# Mutating a two-helix minibinder against a small metal-binding protein

The starting design was a 66-residue minibinder whose two helices lay across a largely helical face of a small metal-binding protein from Nitrosomonadaceae.

Target sequence: MKKPFSCSFIAFAFLAGCSTMDYATDEHEDKALQELGLAVRNAENEDAGGVIAHTEKAKKHLIEENHEHPYTQPFISIYGQFPKAEHDMETFEEMDKAIGEAKKGNFTRAAEAARRASVHLKQKAWSK

Starting design: NSTEDRLRRLRAEKQRYRALKREIRRVHDGDDDDDDDEERRRRLLALLQRRLHALLTEFDRIIEEN

Backbone model:
Amino acid sequence: MKKPFSCSFIAFAFLAGCSTMDYATDEHEDKALQELGLAVRNAENEDAGGVIAHTEKAKKHLIEENHEHPYTQPFISIYGQFPKAEHDMETFEEMDKAIGEAKKGNFTRAAEAARRASVHLKQKAWSK
Amino acid sequence: NSTEDRLRRLRAEKQRYRALKREIRRVHDGDDDDDDDEERRRRLLALLQRRLHALLTEFDRIIEEN
């Protein structure tokens, strides 16, 4: 417990942490995209448990992203429309559809829903 | 079942969002008549924007339910 070397490294780590915070909105979204890709692969292998598990992990990441960086603030401009909110709603709907279709054994529809979720998530991430 | 119930509720909120977005766009774009009730239009847009915020807050509540 007698190792106070962290002062210098903590300062650099905090500055690197600030740079990481510049990309924090991408970390959860990137992981959610990875999980949706795995859900599609599991649907192609007709693995309902895999579709459900990976889609639920993607949902968790996106719920956490919305908690950390809310887009539902009152200052959203009417001139900007609200494409970020629309794509977010579509992403969650398609993820729930993928889970529901996988539970029914409809793996073609499950894969299609997971792919559409990925498209909407990218569009949400690129909306400014 | 709970998955189908959540999906039904998300779809309902999405339809309310789309209707509200259309109304906001109509009010914003409907100044062709050049009337001098711009203050009235501003108040209406502010009201619709508050409704939009409340709707999106409810959507967030639904997606966070287990």
């Amino acid at each position: 417990m007698k190792k106070p070397f962290s002062c210098s490294f903590i300062a650099f780590a905090f500055l690197a942490g600030c740079s990481t915070m510049d990309y924090a909105t991408d970390e959860h979204e990137d992981k959610a995209l990875q999980e949706l890709g795995l859900a599609v692969r599991n649907a192609e292998n007709e693995d309902a448990g895999g579709v459900i598990a990976h889609t639920e992990k993607a949902k968790k990441h996106l719920i956490e992203e919305n908690h950390e960086h809310p887009y539902t603030q009152p200052f959203i401009s009417i001139y900007g429309q609200f494409p970020k909110a629309e794509h977010d709603m579509e992403t969650f709907e398609e993820m729930d559809k993928a889970i529901g279709e996988a539970k029914k054994g409809n793996f073609t529809r499950a894969a299609e829903a997971a792919r559409r979720a990925s498209v909407h998530l990218k569009q949400k991430a690129w909306s400014k | 079942n709970s998955t189908e119930d959540r999906l039904r509720r998300l779809r309902a909120e999405k339809q309310r969002y789309r209707a509200l977005k259309r109304e906001i766009r109509r009010v914003h774009d409907g100044d062709d008549d050049d009337d001098d009730d711009e203050e009235r239009r501003r108040r209406l847009l502010a009201l619709l924007q508050r409704r939009l915020h409340a709707l999106l807050t409810e959507f967030d509540r639904i997606i966070e339910e287990n």

All structures and binding changes described here were computed, not measured.

Binder helix 1 paired R11, K14, R18 and K21 with an acidic strip formed by target E86, E90 and E93. Helix 2 laid L52, L56, F59 and I63 on a mostly nonpolar surface that included target F82, M89 and F92. Each new design was made from, and compared with, the best one so far, called the parent.

## 1. Y17->Q

Binder Y17, in helix 1, lay against target F82, A85, E86 and M89 and hydrogen-bonded to the F82 backbone. Modelled against the target, Y17->Q gave a loss in affinity and was dropped. The binder could not be placed reliably, so its new contacts were unknown. Glutamine can form hydrogen bonds, but probably could not replace the ring's broad packing surface.

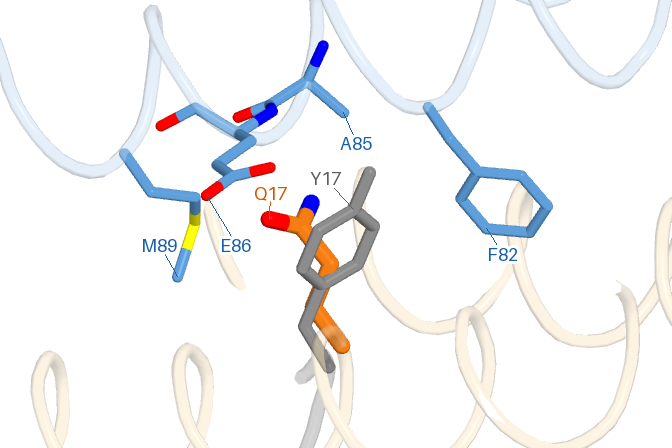
Y17->Q beside target F82, A85, E86 and M89, with the old side chain in gray, the new one in orange and target residues in blue. In every panel, a dashed line is a polar contact in that particular model; some don't hold up in repeat predictions, and the text doesn't count them.

## 2. I63->V

Binder I63, near the end of helix 2, touched F92 and the target's own I63. In the predicted complex, I63->V enhanced affinity, and this design became the parent. Valine kept both partners, while binder R18 gained a salt bridge to target E86. The smaller branched side chain may have fitted more easily, though the local contacts did not explain the gain.

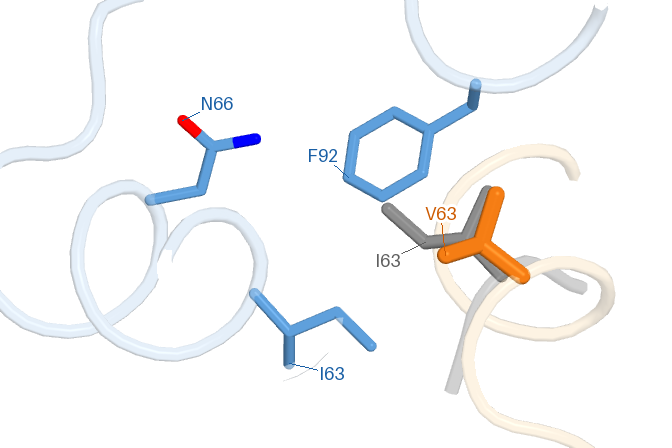
I63->V on the binder, with target I63, N66 and F92.

## 3. Y17->F

Y17->F removed the hydroxyl that linked binder Y17 to the backbone of target F82, leaving the ring. The prediction was that it likely enhanced binding, and it was carried forward. F17 still met target F82, A85, E86 and M89, and binder H53 gained a hydrogen bond to the target T72 backbone. Together with the glutamine result, this suggested that the site rewarded ring packing more than a polar group.

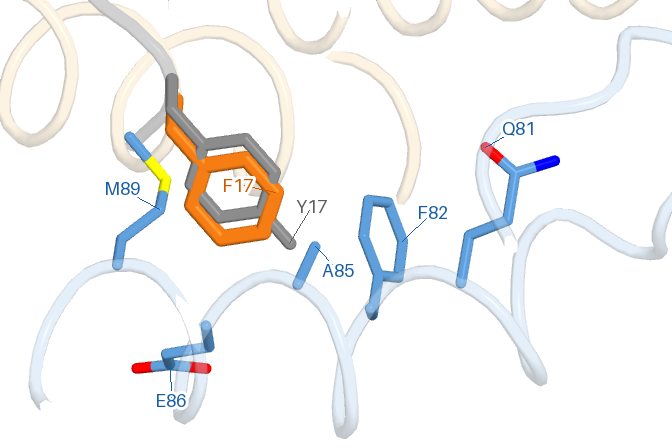
Y17->F among target Q81, F82, A85, E86 and M89.

## 4. F59->Y

Binder F59, in helix 2, rested on target D88, M89 and F92. Adding a hydroxyl with F59->Y produced a large computed loss in affinity, and the parent was retained. Tyrosine kept only M89, and distant contacts also disappeared, including the hydrogen bond from binder T3 to target K103. The hydroxyl may have been hard to accommodate on this mostly nonpolar patch, shifting the binder.

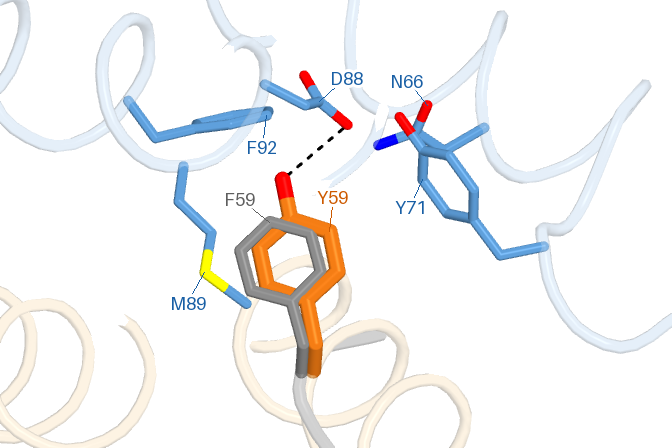
F59->Y with target D88, M89 and F92, the parent overlaid on the new pose.

## 5. R6->N

Binder R6, early in helix 1, formed a salt bridge with target D96 but also sat near the like charge of target K59. For the modelled complex, R6->N was strongly affinity-reducing and was not kept. Asparagine only grazed D96. A short, neutral side chain apparently gave up more with the salt bridge than it recovered by easing repulsion.

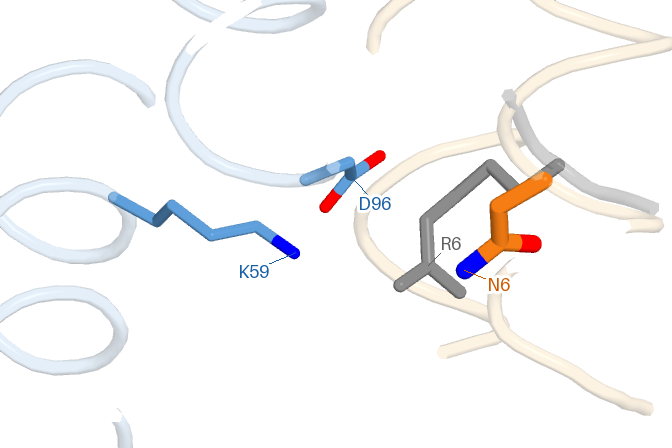
R6->N near target K59 and D96.

## 6. F17->Y, K21->R, L52->F and V63->I

This design restored the starting residues at binder positions 17 and 63 and enlarged two others. Binder K21 had touched target F82 and paired with E86, while binder L52 had touched target Q81 and F82. According to the prediction, the set likely diminished binding greatly, and it was discarded.

Binder R21 and I63 preserved their predecessors' contacts, but Y17 lacked target A85 and F52 lacked target Q81. Three bulkier residues around target F82 may have crowded one another, although no single mutation could be blamed.

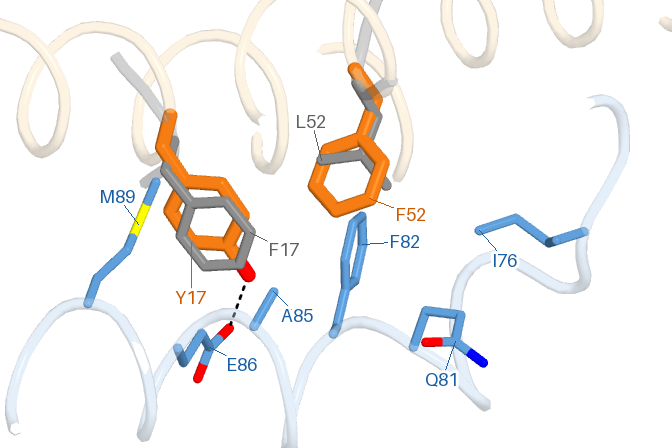
F17->Y and L52->F with target Q81, F82, A85, E86 and M89.

## 7. F17->M, K21->R, H28->Y and L56->A

In the parent, F17 and K21 both met target F82 and E86, H28 hydrogen-bonded to target Y79, and L56 lay on target T72 and A85. Replacing all four gave a large predicted loss in affinity, so the parent stood. No dependable binding arrangement emerged. Removing the ring at 17 and truncating the leucine plausibly took packing from both helices, but the effects could not be separated.

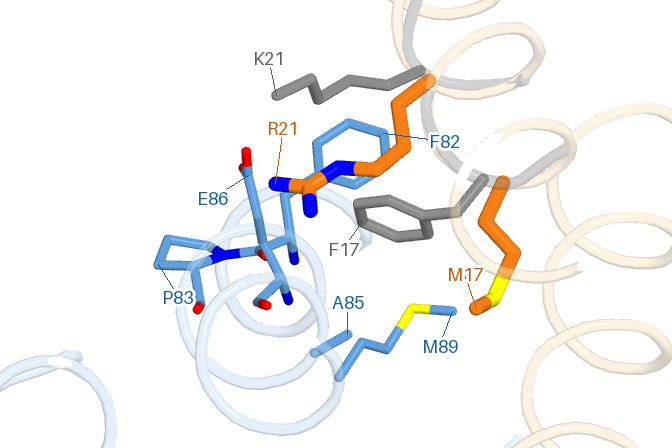
F17->M and K21->R, overlaid on the parent's pose, with target F82, A85, E86 and M89.

## 8. L52->M

Binder L52, in helix 2, sat against target Q81 and F82. In the computed complex, L52->M reduced affinity sharply and was rejected. The binder's position was too uncertain for contacts to explain the result. Leucine's compact, branched shape may have mattered beyond its hydrophobicity, a reading also compatible with design 6, which included phenylalanine here.

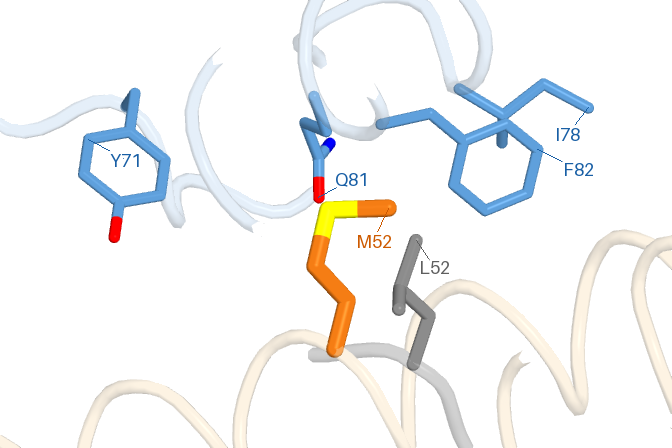
L52->M, overlaid on the parent's pose, with target Y71, I78, Q81 and F82.

## 9. D60->N

Binder D60, in helix 2, held its negative charge close to target D88. The model indicated that D60->N likely enhanced binding, and this design became the parent. Asparagine made only glancing contact with target N66 and D88. Since the two side chains are similar in size, the benefit probably came from removing repulsion.

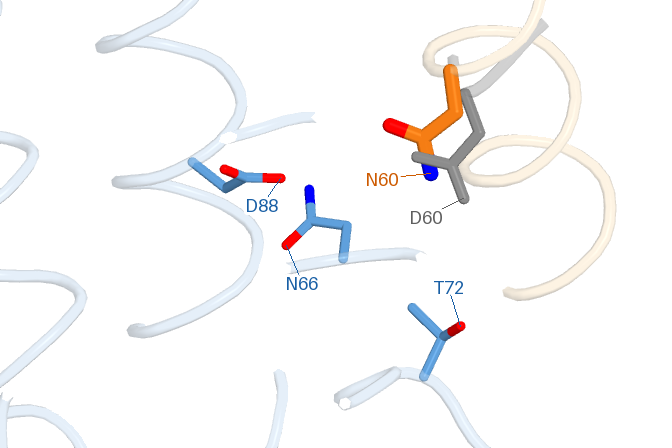
D60->N near target N66, T72 and D88.

## 10. S2->A, E4->D, K14->R and R25->I

All four mutations lay in binder helix 1. S2 and R25 had no stable target contact, E4 paired with target K104, and K14 touched target M89 while bridging to E90 and E93. Modelled against the target, the combination gained affinity, and all four were carried forward.

A2 stayed free, and D4 kept its salt bridge. R14 added packing against target E93, and I25 reached target F82. Elsewhere, binder D29 gained a hydrogen bond to target Y79, while binder R18 lost its bridge to target E90. The added packing at 14 and 25 was a plausible cause, but neither mutation was tested alone.

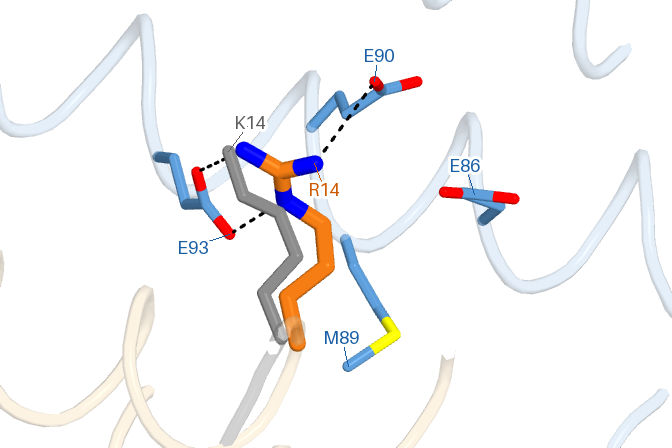
K14->R with target E86, M89, E90 and E93.

## 11. K21->A

Binder K21, in helix 1, leaned on target F82 and formed a salt bridge with E86. In the predicted complex, K21->A was roughly affinity-neutral, and the parent was kept. Alanine still touched F82, while binder R14 took up a salt bridge to E86 and binder R18 packed against it. These neighbours may have compensated for the missing lysine.

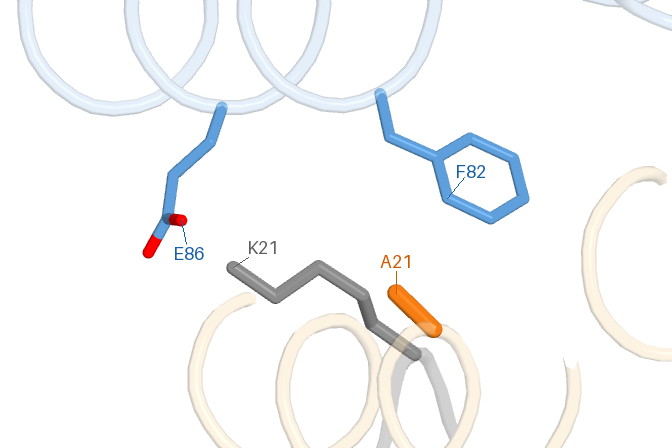
K21->A beside target F82 and E86.

## 12. D35->E

Binder D35, in helix 2, had no lasting contact with the target. By the model's account, D35->E likely had little effect on binding, and it was not adopted. Glutamate found no partner either, although binder H28 lost contact with target I78. Keeping the same charge away from the interface presumably changed little that mattered.

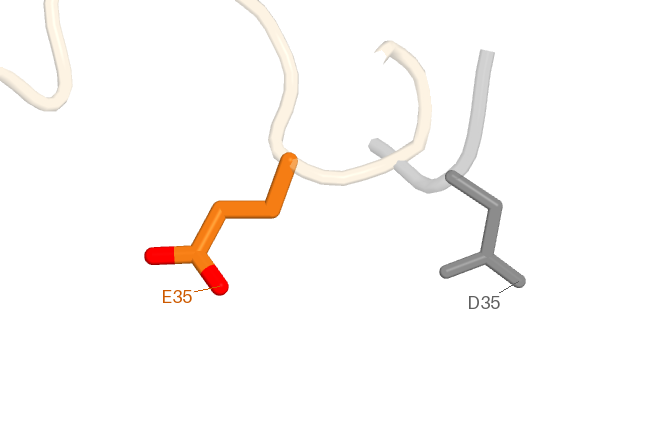
D35->E, with the parent overlaid on the new pose and no target residue near enough to draw.

## 13. E64->L

Binder E64, at the end of helix 2, touched target I63 and hydrogen-bonded to target H67. E64->L showed a large computed loss in affinity and was dropped. Leucine preserved the I63 contact but could not form the hydrogen bond, and binder R11 lost its salt bridge to target E93. Nonpolar packing alone seemed insufficient here.

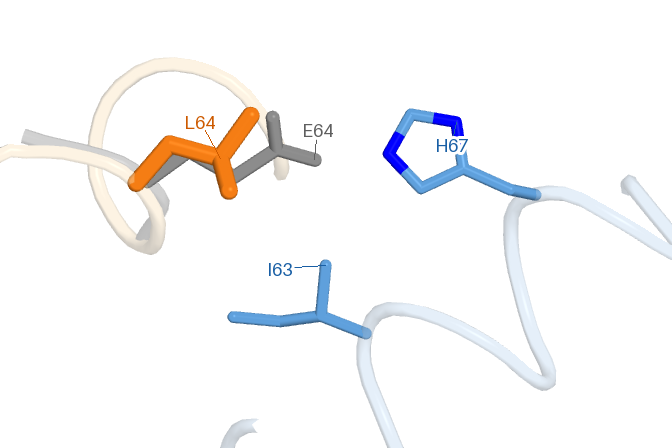
E64->L with target I63 and H67.

## 14. E64->H

E64->H put a polar ring in place of the same binder glutamate, beside target I63 and H67. For the modelled complex, the change was strongly affinity-reducing, and E64 stayed. Histidine touched I63, but the bond to H67 and the bridge from binder R11 to target E93 were again lost. The position probably needed glutamate's reach and carboxylate, beyond polarity alone.

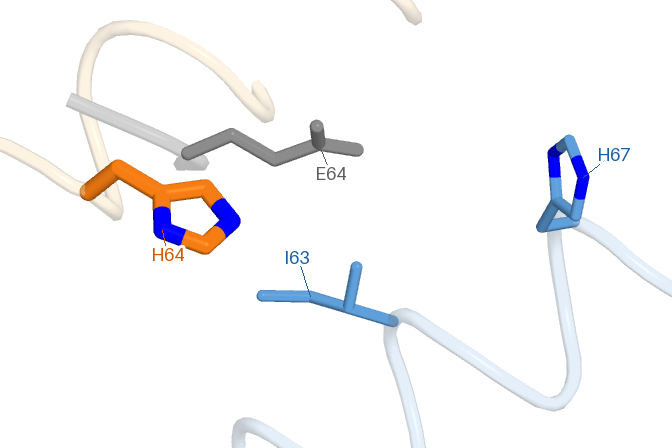
E64->H with target I63 and H67.

## 15. Q49->F

In the parent, Q49 of helix 2 touched F75 in a target loop. The prediction suggested that Q49->F left binding about the same, and it was not retained. Phenylalanine met both target F75 and I78, while binder L56 lost target A85. The extra loop contact may have been worth little, or been offset by that loss.

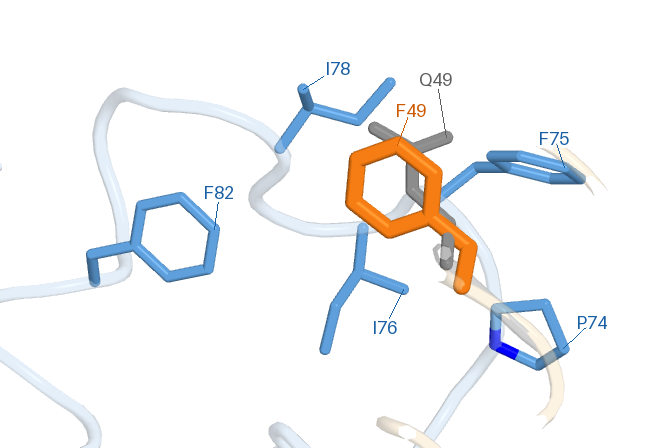
Q49->F with target P74, F75, I76, I78 and F82.

## 16. K21->R

K21->R, now made alone, kept the positive charge of the binder lysine that met target F82 and E86. Modelled against the target, it gave no appreciable change in affinity, and the parent remained. Arginine held both contacts, and binder R14 gained a bridge to E86, while binder I25 lost F82. Position 21 thus appeared tolerant, making this mutation an unlikely sole cause of the losses in designs 6 and 7, although those had an earlier parent.

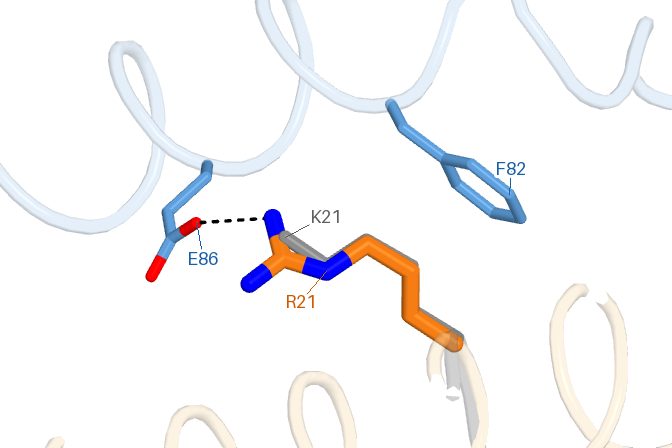
K21->R beside target F82 and E86.

## 17. R6->Q, L7->M, F17->H and R18->N

In the parent's helix 1, R6 paired with target D96, L7 lay on target E93 and K97, F17 sat among target F82, A85, E86 and M89, and R18 brushed E86. Together, the four mutations were predicted to reduce affinity greatly and were discarded. The complex was too uncertain to assign contacts. Losing two positive charges and making the ring at 17 polar may both have contributed, in line with designs 5 and 1.

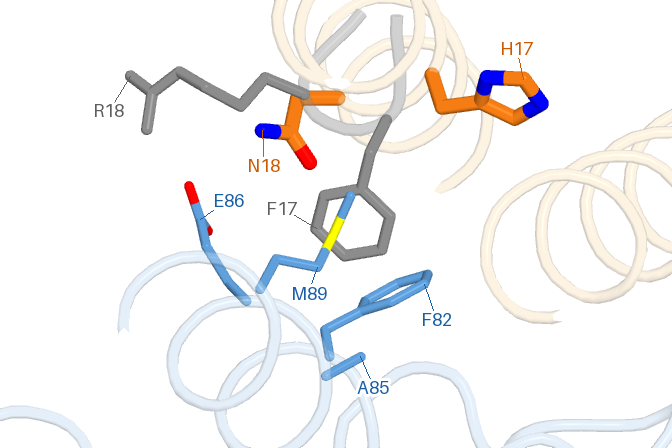
F17->H and R18->N, overlaid on the parent's pose, with target F82, A85, E86 and M89.

## The final design and what the target favored

Design 10 was the best overall, with a confidently modelled interface and far better predicted binding than the start. It carried S2->A, E4->D, K14->R, Y17->F, R25->I, D60->N and I63->V.

Final design: NATDDRLRRLRAERQRFRALKREIIRVHDGDDDDDDDEERRRRLLALLQRRLHALLTEFNRIVEEN

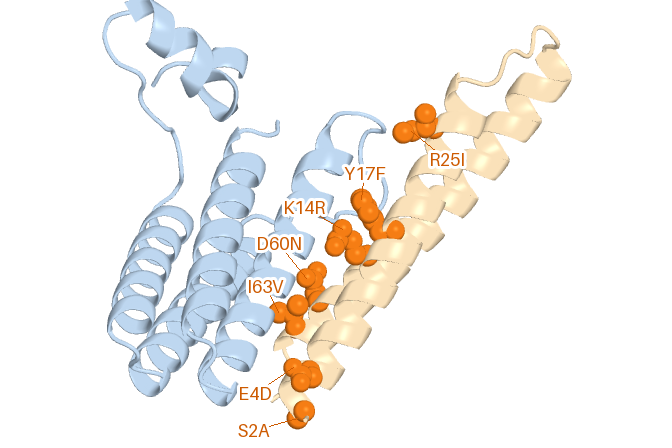
The final complex, with the target in pale blue, the binder in pale orange and side chains that differ from the start as orange spheres.

The predictions favored a closely fitted nonpolar core over target F82, A85, M89 and F92. On the binder, this meant phenylalanine at 17 and 59, leucine at 52 and valine at 63. Binder I25 and L56 added packing, though neither was tested alone.

Around that core, they favored complementary polar partners: binder R6 for target D96, basic residues at binder 11 and 14 for the target's E90 and E93 patch, binder E64 for target H67, and neutral asparagine at binder 60 beside target D88. Binder positions 21, 35 and 49 tolerated the single substitutions tried.

The changes to avoid in the binder, by these predictions, were glutamine at 17, a hydroxyl on the ring at 17 or 59, methionine at 52, a negative charge at 60, and replacements that broke the polar links at 6 or 64.